# A nanobody against the helical face of an AbiEi family antitoxin

The site posed a problem of mixed chemistry: its helices carried isoleucines, a proline and a tyrosine right beside acidic and basic side chains. A binder had to cover the nonpolar surface without stranding the charges around it. The target was a type IV toxin-antitoxin system AbiEi family antitoxin domain-containing protein from Gammaproteobacteria, and the binder was a 119-residue nanobody. All structures and binding effects described here are computational predictions, not measurements.

Target sequence: MISTQVDGIPILVTDVERTIVDCFKFRNKNGIDVAIEALTEAKRANRLEQRKLWEYVKHYRMTNVMMPYMEIINYSG

Starting nanobody: QVQLVESGGGLVQPGGSLRLSCAASGSEFSINVMGWYRQAPGEQRESVASMFSNGRIYYADSVKGRFTISRDNAKNTVALQMNSLKPEDTAVYYCHALVFNDEDWDQYWGQGTQVTVSS

Predicted structure:
């Protein structure tokens, strides 16, 4: 999960890359805009390790879904 | 289905400028990303500039500071202002969109417009 404020209380997450992949995995339930926000905010904040993100993408078989987004933010596999 | 129509390519001298435009039309879809890729002969297609639905913009490092993506007069229209053009910018430029529907996502591509930077 991405760190965010819920009812004025920050919720801390310890694995940003896994949280992003989970957002894309569950995009039909939670909305693709949640996944986009998670990815783009983490990239803006320099909270992403490219190698680690690709490891999760491949492990959870999300390559086809996430490849276009990875290309756009300059993460080639 | 979404159709992408781009325009604005052409021949220009080094240091010159071109403005590309792309309009999306079709059935009721929400466009999640819209922007441009380019492909030179014998090279892989590369992302050039993209605008996400949340307003965030990403540029390839090779074009930062020279190219600007913006939303045109309509929500489903983007423009790419290309300044300080170099011979290495020569390529076919493709409009690109990522669209999410209820069950999956789809990529859409324009037919491409040639940009040639040569003296």
């Amino acid at each position: 999960m991405i760190s965010t404020q819920v009812d004025g209380i920050p919720i801390l997450v310890t694995d940003v890359e896994r949280t992003i992949v989970d957002c894309f995995k569950f995009r039909n339930k939670n909305g693709i805009d949640v996944a986009i926000e998670a990815l783009t905010e983490a990239k803006r904040a320099n909270r992403l390790e490219q190698r680690k993100l690709w490891e999760y993408v491949k492990h959870y078989r999300m390559t086809n879904v996430m490849m276009p987004y990875m290309e756009i933010i300059n993460y080639s596999g | 289905q979404v159709q992408l129509v781009e325009s604005g390519g052409g021949l220009v001298q080094p240091g010159g400028s071109l403005r590309l435009s792309c309009a999306a039309s079709g059935s009721e879809f929400s466009i999640n990303v819209m922007g441009w890729y380019r492909q030179a002969p014998g090279e892989q297609r590369e992302s050039v500039a993209s605008m996400f639905s949340n307003g965030r913009i990403y540029y390839a490092d090779s074009v930062k500071g020279r190219f600007t993506i913006s939303r045109d007069n309509a929500k489903n229209t983007v423009a790419l202002q290309m300044n300080s053009l170099k011979p290495e910018d020569t390529a076919v430029y493709y409009c690109h969109a990522l669209v999410f529907n209820d069950e999956d996502w789809d990529q859409y591509w324009g037919q491409g417009t040639q940009v040639t930077v040569s003296s």

Numbering runs sequentially along each chain, not by an antibody scheme. Each variant was made from the current lead, initially the starting nanobody, and compared with it. Mutations always refer to the binder.

## The three CDRs

D102→E/E103→W was a predicted loss for binding. Both original CDR3 residues only grazed target N28. The longer E102 made no steady contact and W103 still only brushed N28, so the added bulk found no new surface to cover.

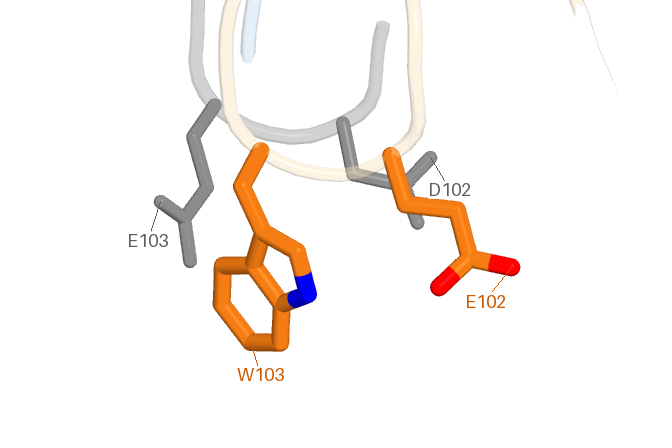
D102→E/E103→W, with no target residue close enough to draw; close-ups show old side chains in gray, new ones in orange and target residues in blue. Each close-up shows one of several predicted models, with close polar atoms joined by dashes; the text follows the consensus of the predictions, so the two can differ.

With L98→M in place, predicted binding was weaker than for the current lead. In CDR3, L98 had rested against target P68 and Y69, and the variant could not be placed reliably. A flexible, unbranched side chain may have supported that contact less well.

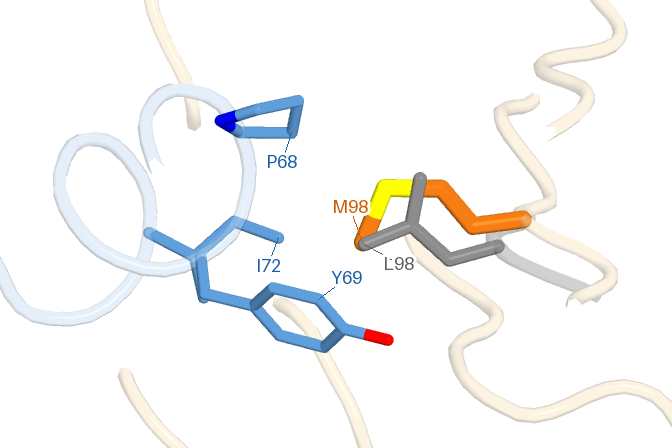
L98→M with target P68, Y69 and I72.

N32→E in CDR1 was likely a large setback. N32 had lightly touched target I32, I36 and Y69, and no dependable complex emerged with glutamate. Such faint contacts did not explain the size of the effect.

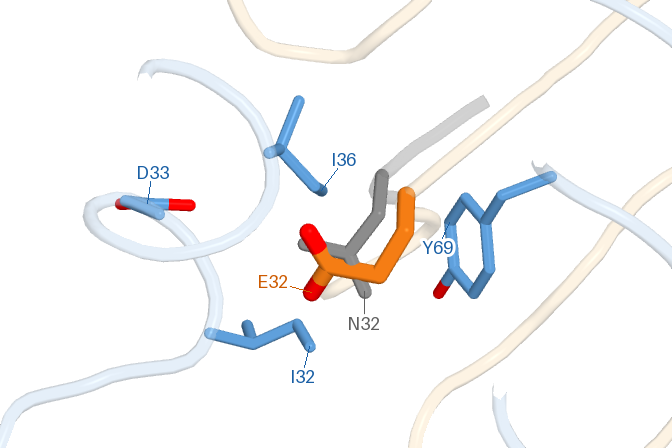
N32→E with target I32, D33, I36 and Y69.

What V33→R/Y58→Q did was sharply reduce predicted binding, leaving the pose uncertain. V33 in CDR1 had packed on target I72, while Y58 in CDR2 had covered target T40, K43 and I73 and hydrogen-bonded to the T40 backbone. Either a charge on nonpolar surface or the missing ring could have been responsible.

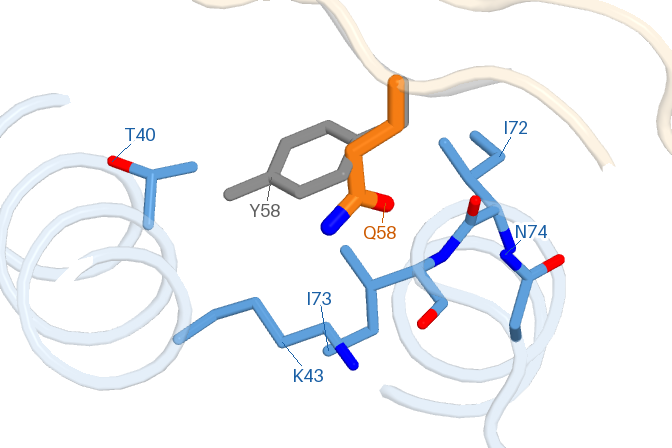
Y58→Q, laid onto the earlier design's pose, with target T40, K43, I72, I73 and N74.

## CDR3 and the target surface from R27 to T40

What the F100→D variant did to predicted binding was improve it, and it became the current lead. F100 had packed on target R27 and I32. Aspartate kept both contacts and added a salt bridge to R27, probably the source of the gain. The backbone of binder N101 also hydrogen-bonded to R27, and binder D104 reached target V65, although binder V33 left target I72.

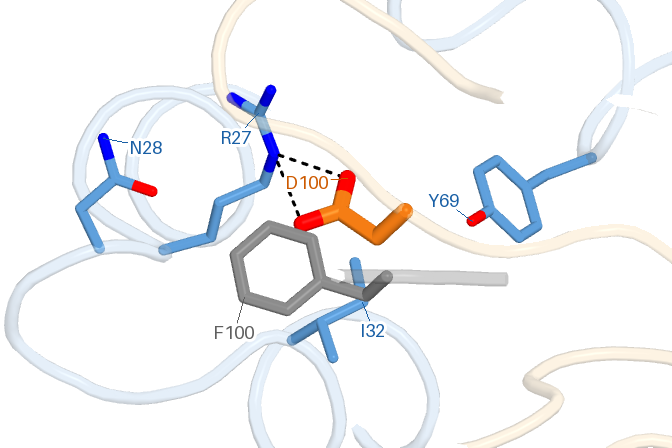
F100→D with target R27, N28, I32 and Y69.

The predicted outcome of N32→F/N54→R/D100→Y/N101→V was a large loss of binding, with no trustworthy pose. The variant gave up the acid paired with target R27 and the CDR2 asparagine that hydrogen-bonded to target E37 and T40. It also altered binder N32, then against target I36, and N101. No single mutation could be blamed.

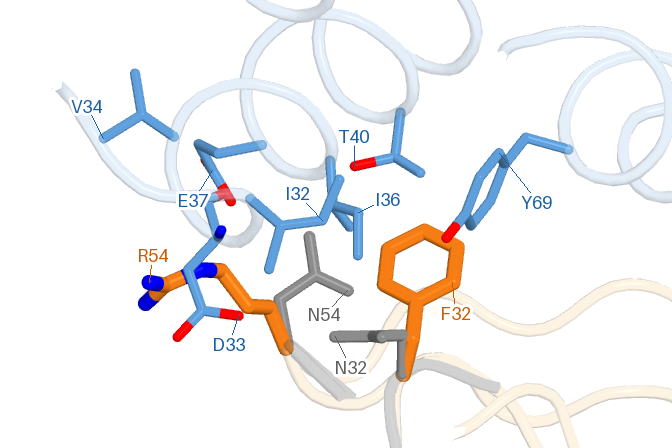
N32→F and N54→R, laid onto the earlier design's pose, with target I32, D33, V34, I36, E37, T40 and Y69.

## The target helix carrying P68 and Y69

S30→G/L98→I was a predicted gain for binding and was carried forward. Position 30 in CDR1 made no steady contact before or after, and I98 covered target P68 and Y69 as leucine had. Binder N32 gained packing and a hydrogen bond with target Y69, and framework Y37 hydrogen-bonded to target E71. The new contacts of binder N101 and D104 lapsed. The pair may have seated the loops better, but their separate roles were unresolved.

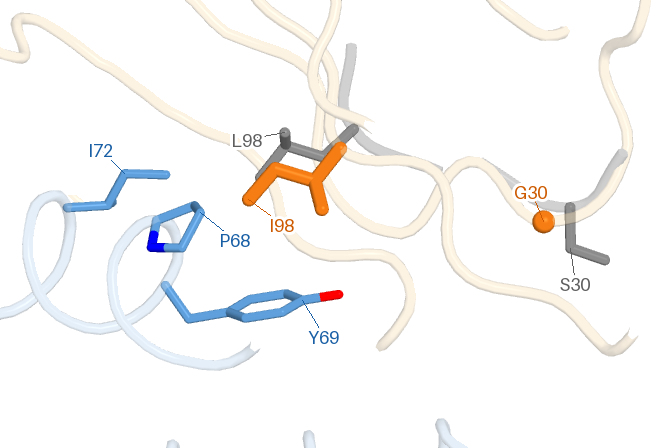
S30→G/L98→I with target P68, Y69 and I72.

With N32→E/I57→L/W105→Q/D106→G in place, predicted binding was stronger, making this the current lead. E32 lay against target I32 and Y69, without asparagine's hydrogen bond to Y69 or its contact with I36. In CDR3, Q105 kept the contact with target V65 and traded tryptophan's packing on target N64 and P68 for a hydrogen bond to the N64 backbone. Positions 57 and 106 made no steady contact. N32→E alone had fared badly earlier, so its effect apparently depended on the surrounding sequence.

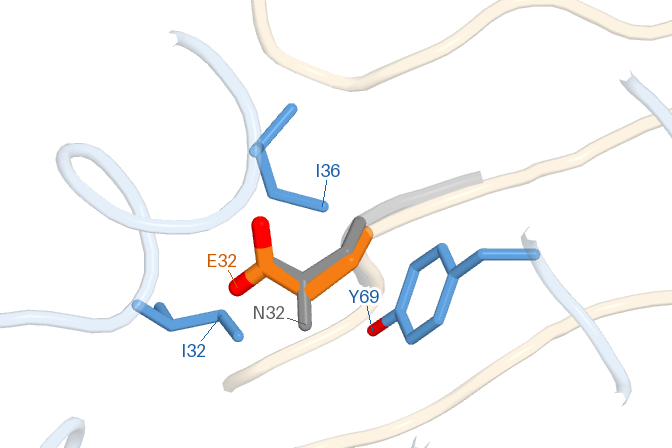
N32→E with target I32, I36 and Y69.

S50→K/I98→F/D102→S/Q107→I was likely a major setback, and the model found no convincing complex. Binder S50 had sat against target I72, I98 against target P68 and Y69, and Q107 against P68, while D102 hardly reached target N28. A lysine and a phenylalanine could have crowded the helix, though neither was tested alone.

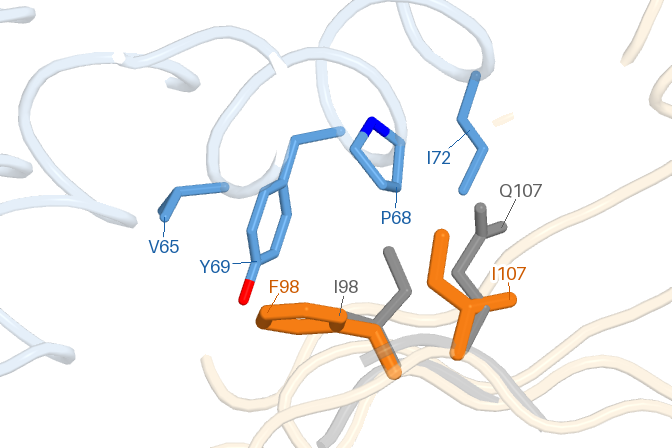
I98→F and Q107→I, laid onto the earlier design's pose, with target V65, P68, Y69 and I72.

## CDR2 and the surface around target T40 and I73

What N54→H/Y58→Q/I98→M/Q105→L did was greatly reduce predicted binding. The pose shifted, and H54 hydrogen-bonded to target D33 instead of E37 and T40. Q58 held target I72 and I73 but lost T40 and S76. M98 and L105 touched more nonpolar surface, although L105 gave up the bond to the target N64 backbone. The extra packing apparently did not compensate.

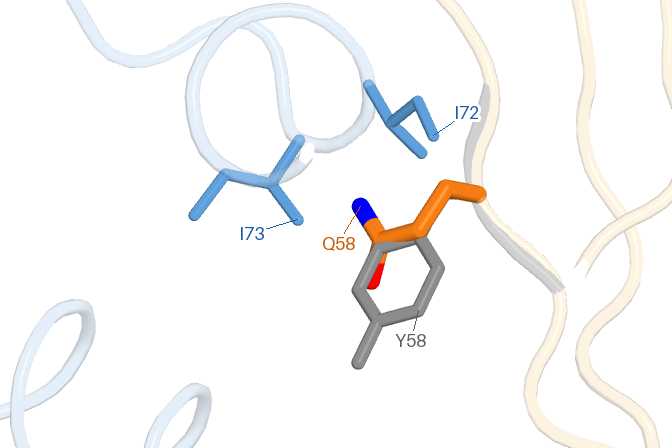
Y58→Q with target I72 and I73, the old binder laid onto the new pose.

What the Y58→K variant did to predicted binding was reduce it. Tyrosine had spanned target T40, I72, I73 and S76, whereas lysine reached only the two isoleucines. Binder F52 also lost target Y69, and framework D61 lost its hydrogen bond to the target G77 backbone. This single mutation suggested that a broad ring suited the surface better than a narrow, charged chain.

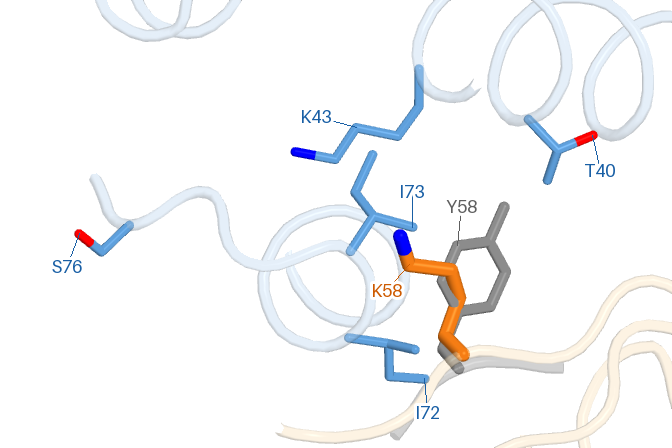
Y58→K with target T40, K43, I72, I73 and S76.

The predicted outcome of V33→I/N54→Y/Y58→H/I98→M was a severe loss of binding, with no settled placement. Binder V33 and I98 had both touched target Y69, N54 had supplied hydrogen bonds, and Y58 broad packing. Disturbing them together left the cause open.

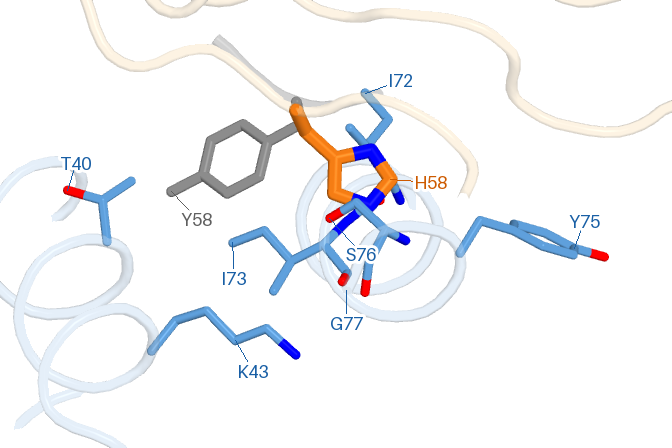
Y58→H, laid onto the earlier design's pose, with target T40, K43, I72, I73, Y75, S76 and G77.

S53→R/N54→G/Y58→F/Q105→V was a predicted loss for binding. R53 and G54 made no steady contact, so the hydrogen bonds to target E37 and T40 disappeared. F58 retained target I72, I73 and S76 and exchanged T40 for I36. V105 still touched target V65 but had no amide for the target N64 backbone. Lost polar contacts were a plausible cause, so this said little about phenylalanine itself.

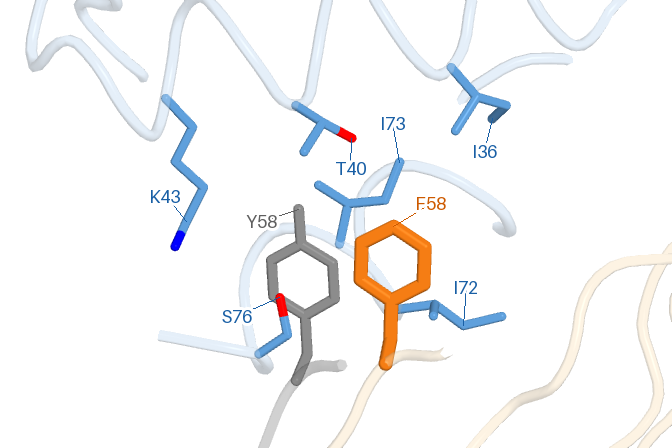
Y58→F with target I36, T40, K43, I72, I73 and S76.

## The Y69 patch and its charged rim

With V33→R in place, predicted binding was far weaker, and the binder could not be positioned with confidence. Valine had packed on target Y69. A long, charged side chain probably did not fit there, and this mutation alone could have accounted for the earlier V33→R/Y58→Q result.

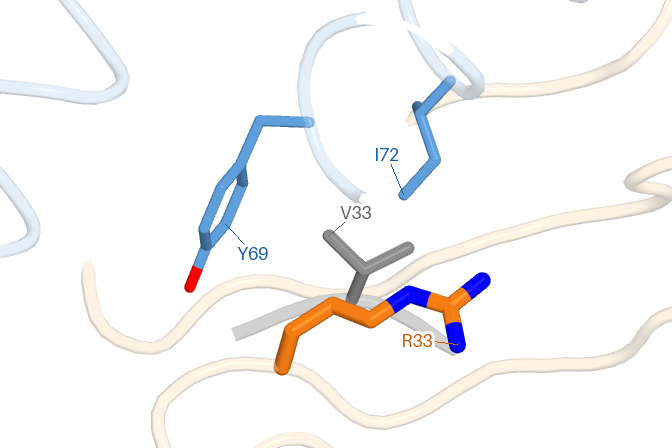
V33→R with target Y69 and I72.

R56→T/D100→L was likely a large setback. In CDR2, R56 had formed salt bridges with target E37 and E41 and a hydrogen bond to T40, despite lying near the like-charged target R44. Threonine only packed on T40. L100 added contacts with target F24, V65 and Y69 but could not pair with R27. Wider nonpolar contact seemed a poor substitute for the salt bridges lost at both positions.

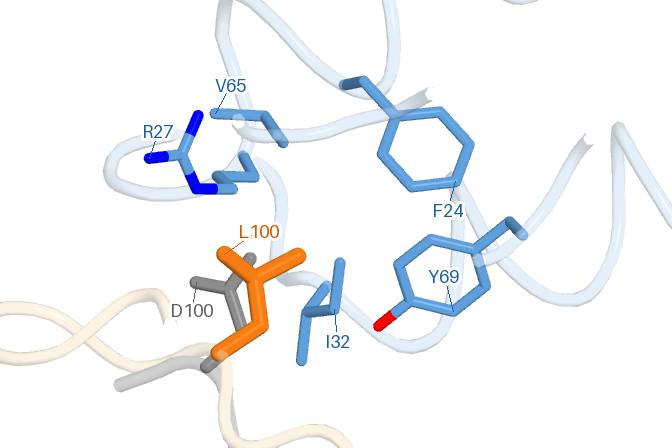
D100→L with target F24, R27, I32, V65 and Y69.

What E32→R did was leave predicted binding essentially as it was, and the current lead kept E32. Arginine preserved the packing on target I32 and Y69, reached I36 and formed a salt bridge with target D33. That bridge brought no net benefit, perhaps because exposed ion pairs compete with water.

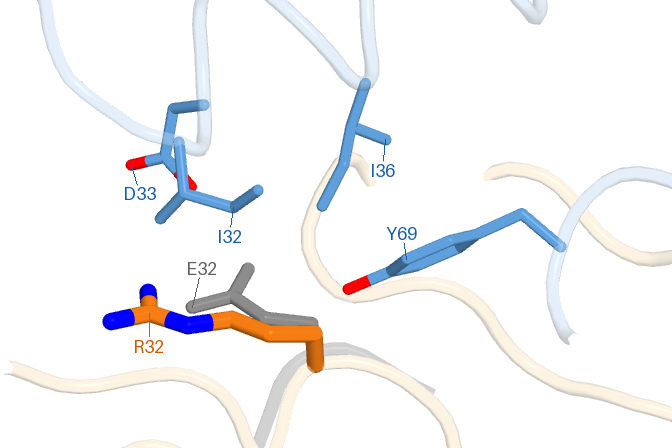
E32→R with target I32, D33, I36 and Y69.

What the E32→D/F52→V variant did to predicted binding was reduce it greatly. The shorter D32 kept target I32 but lost Y69. In CDR2, F52 had bridged target T40, Y69, I72 and I73, whereas valine touched only I36. Losing that central ring was the likelier cause, although it was not isolated.

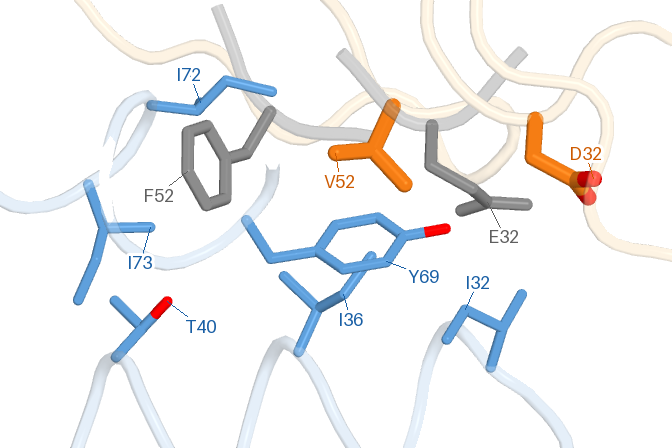
E32→D/F52→V with target I32, I36, T40, Y69, I72 and I73.

The predicted outcome of N54→Q was a loss of binding. Asparagine had packed on target I36 and hydrogen-bonded to E37 and T40, while glutamine merely skimmed target D33. The pose shifted, and binder F52 and R56 no longer packed on T40. One extra methylene apparently put the amide out of register.

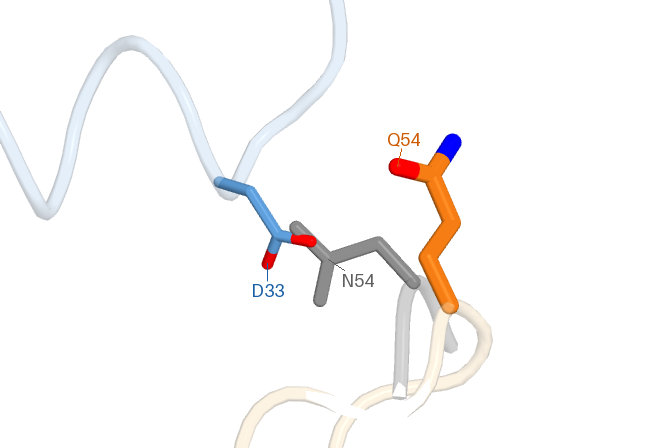
N54→Q with target D33, the old binder laid onto the new pose.

## The whole interface

The best design carried S30→G/N32→E/I57→L/L98→I/F100→D/W105→Q/D106→G. It was predicted to bind far better than the starting nanobody, with a confidently modelled interface.

Final nanobody: QVQLVESGGGLVQPGGSLRLSCAASGSEFGIEVMGWYRQAPGEQRESVASMFSNGRLYYADSVKGRFTISRDNAKNTVALQMNSLKPEDTAVYYCHAIVDNDEDQGQYWGQGTQVTVSS

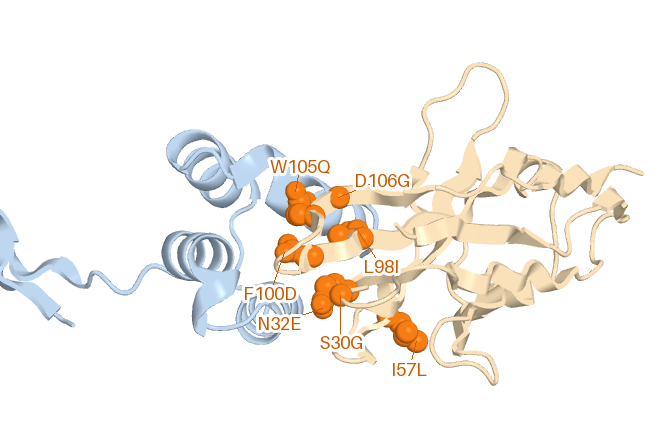
The final complex, with the target in pale blue, the binder in pale orange and side chains that differ from the start as orange spheres.

The predictions favored a nonpolar centre over target P68, Y69, I72 and I73. The binder covered it with aromatic rings at F52 and Y58 and compact, branched side chains at V33 and I98, supported by framework Y37 and S47.

Around that centre, they favored matched polar partners: an acid at binder position 100 for target R27, arginine at 56 for target E37 and E41, and the short amide of N54 for target E37 and T40. Q105 reached the target N64 backbone, though its individual value was untested. In the final background, binder position 32 accepted a long side chain of either charge.

On the single-mutation evidence, the changes to avoid were arginine at binder position 33, lysine at 58, glutamine at 54 and methionine in place of leucine at 98. Combined mutations also argued against shrinking F52 or trading the rim's salt bridges for more nonpolar contact.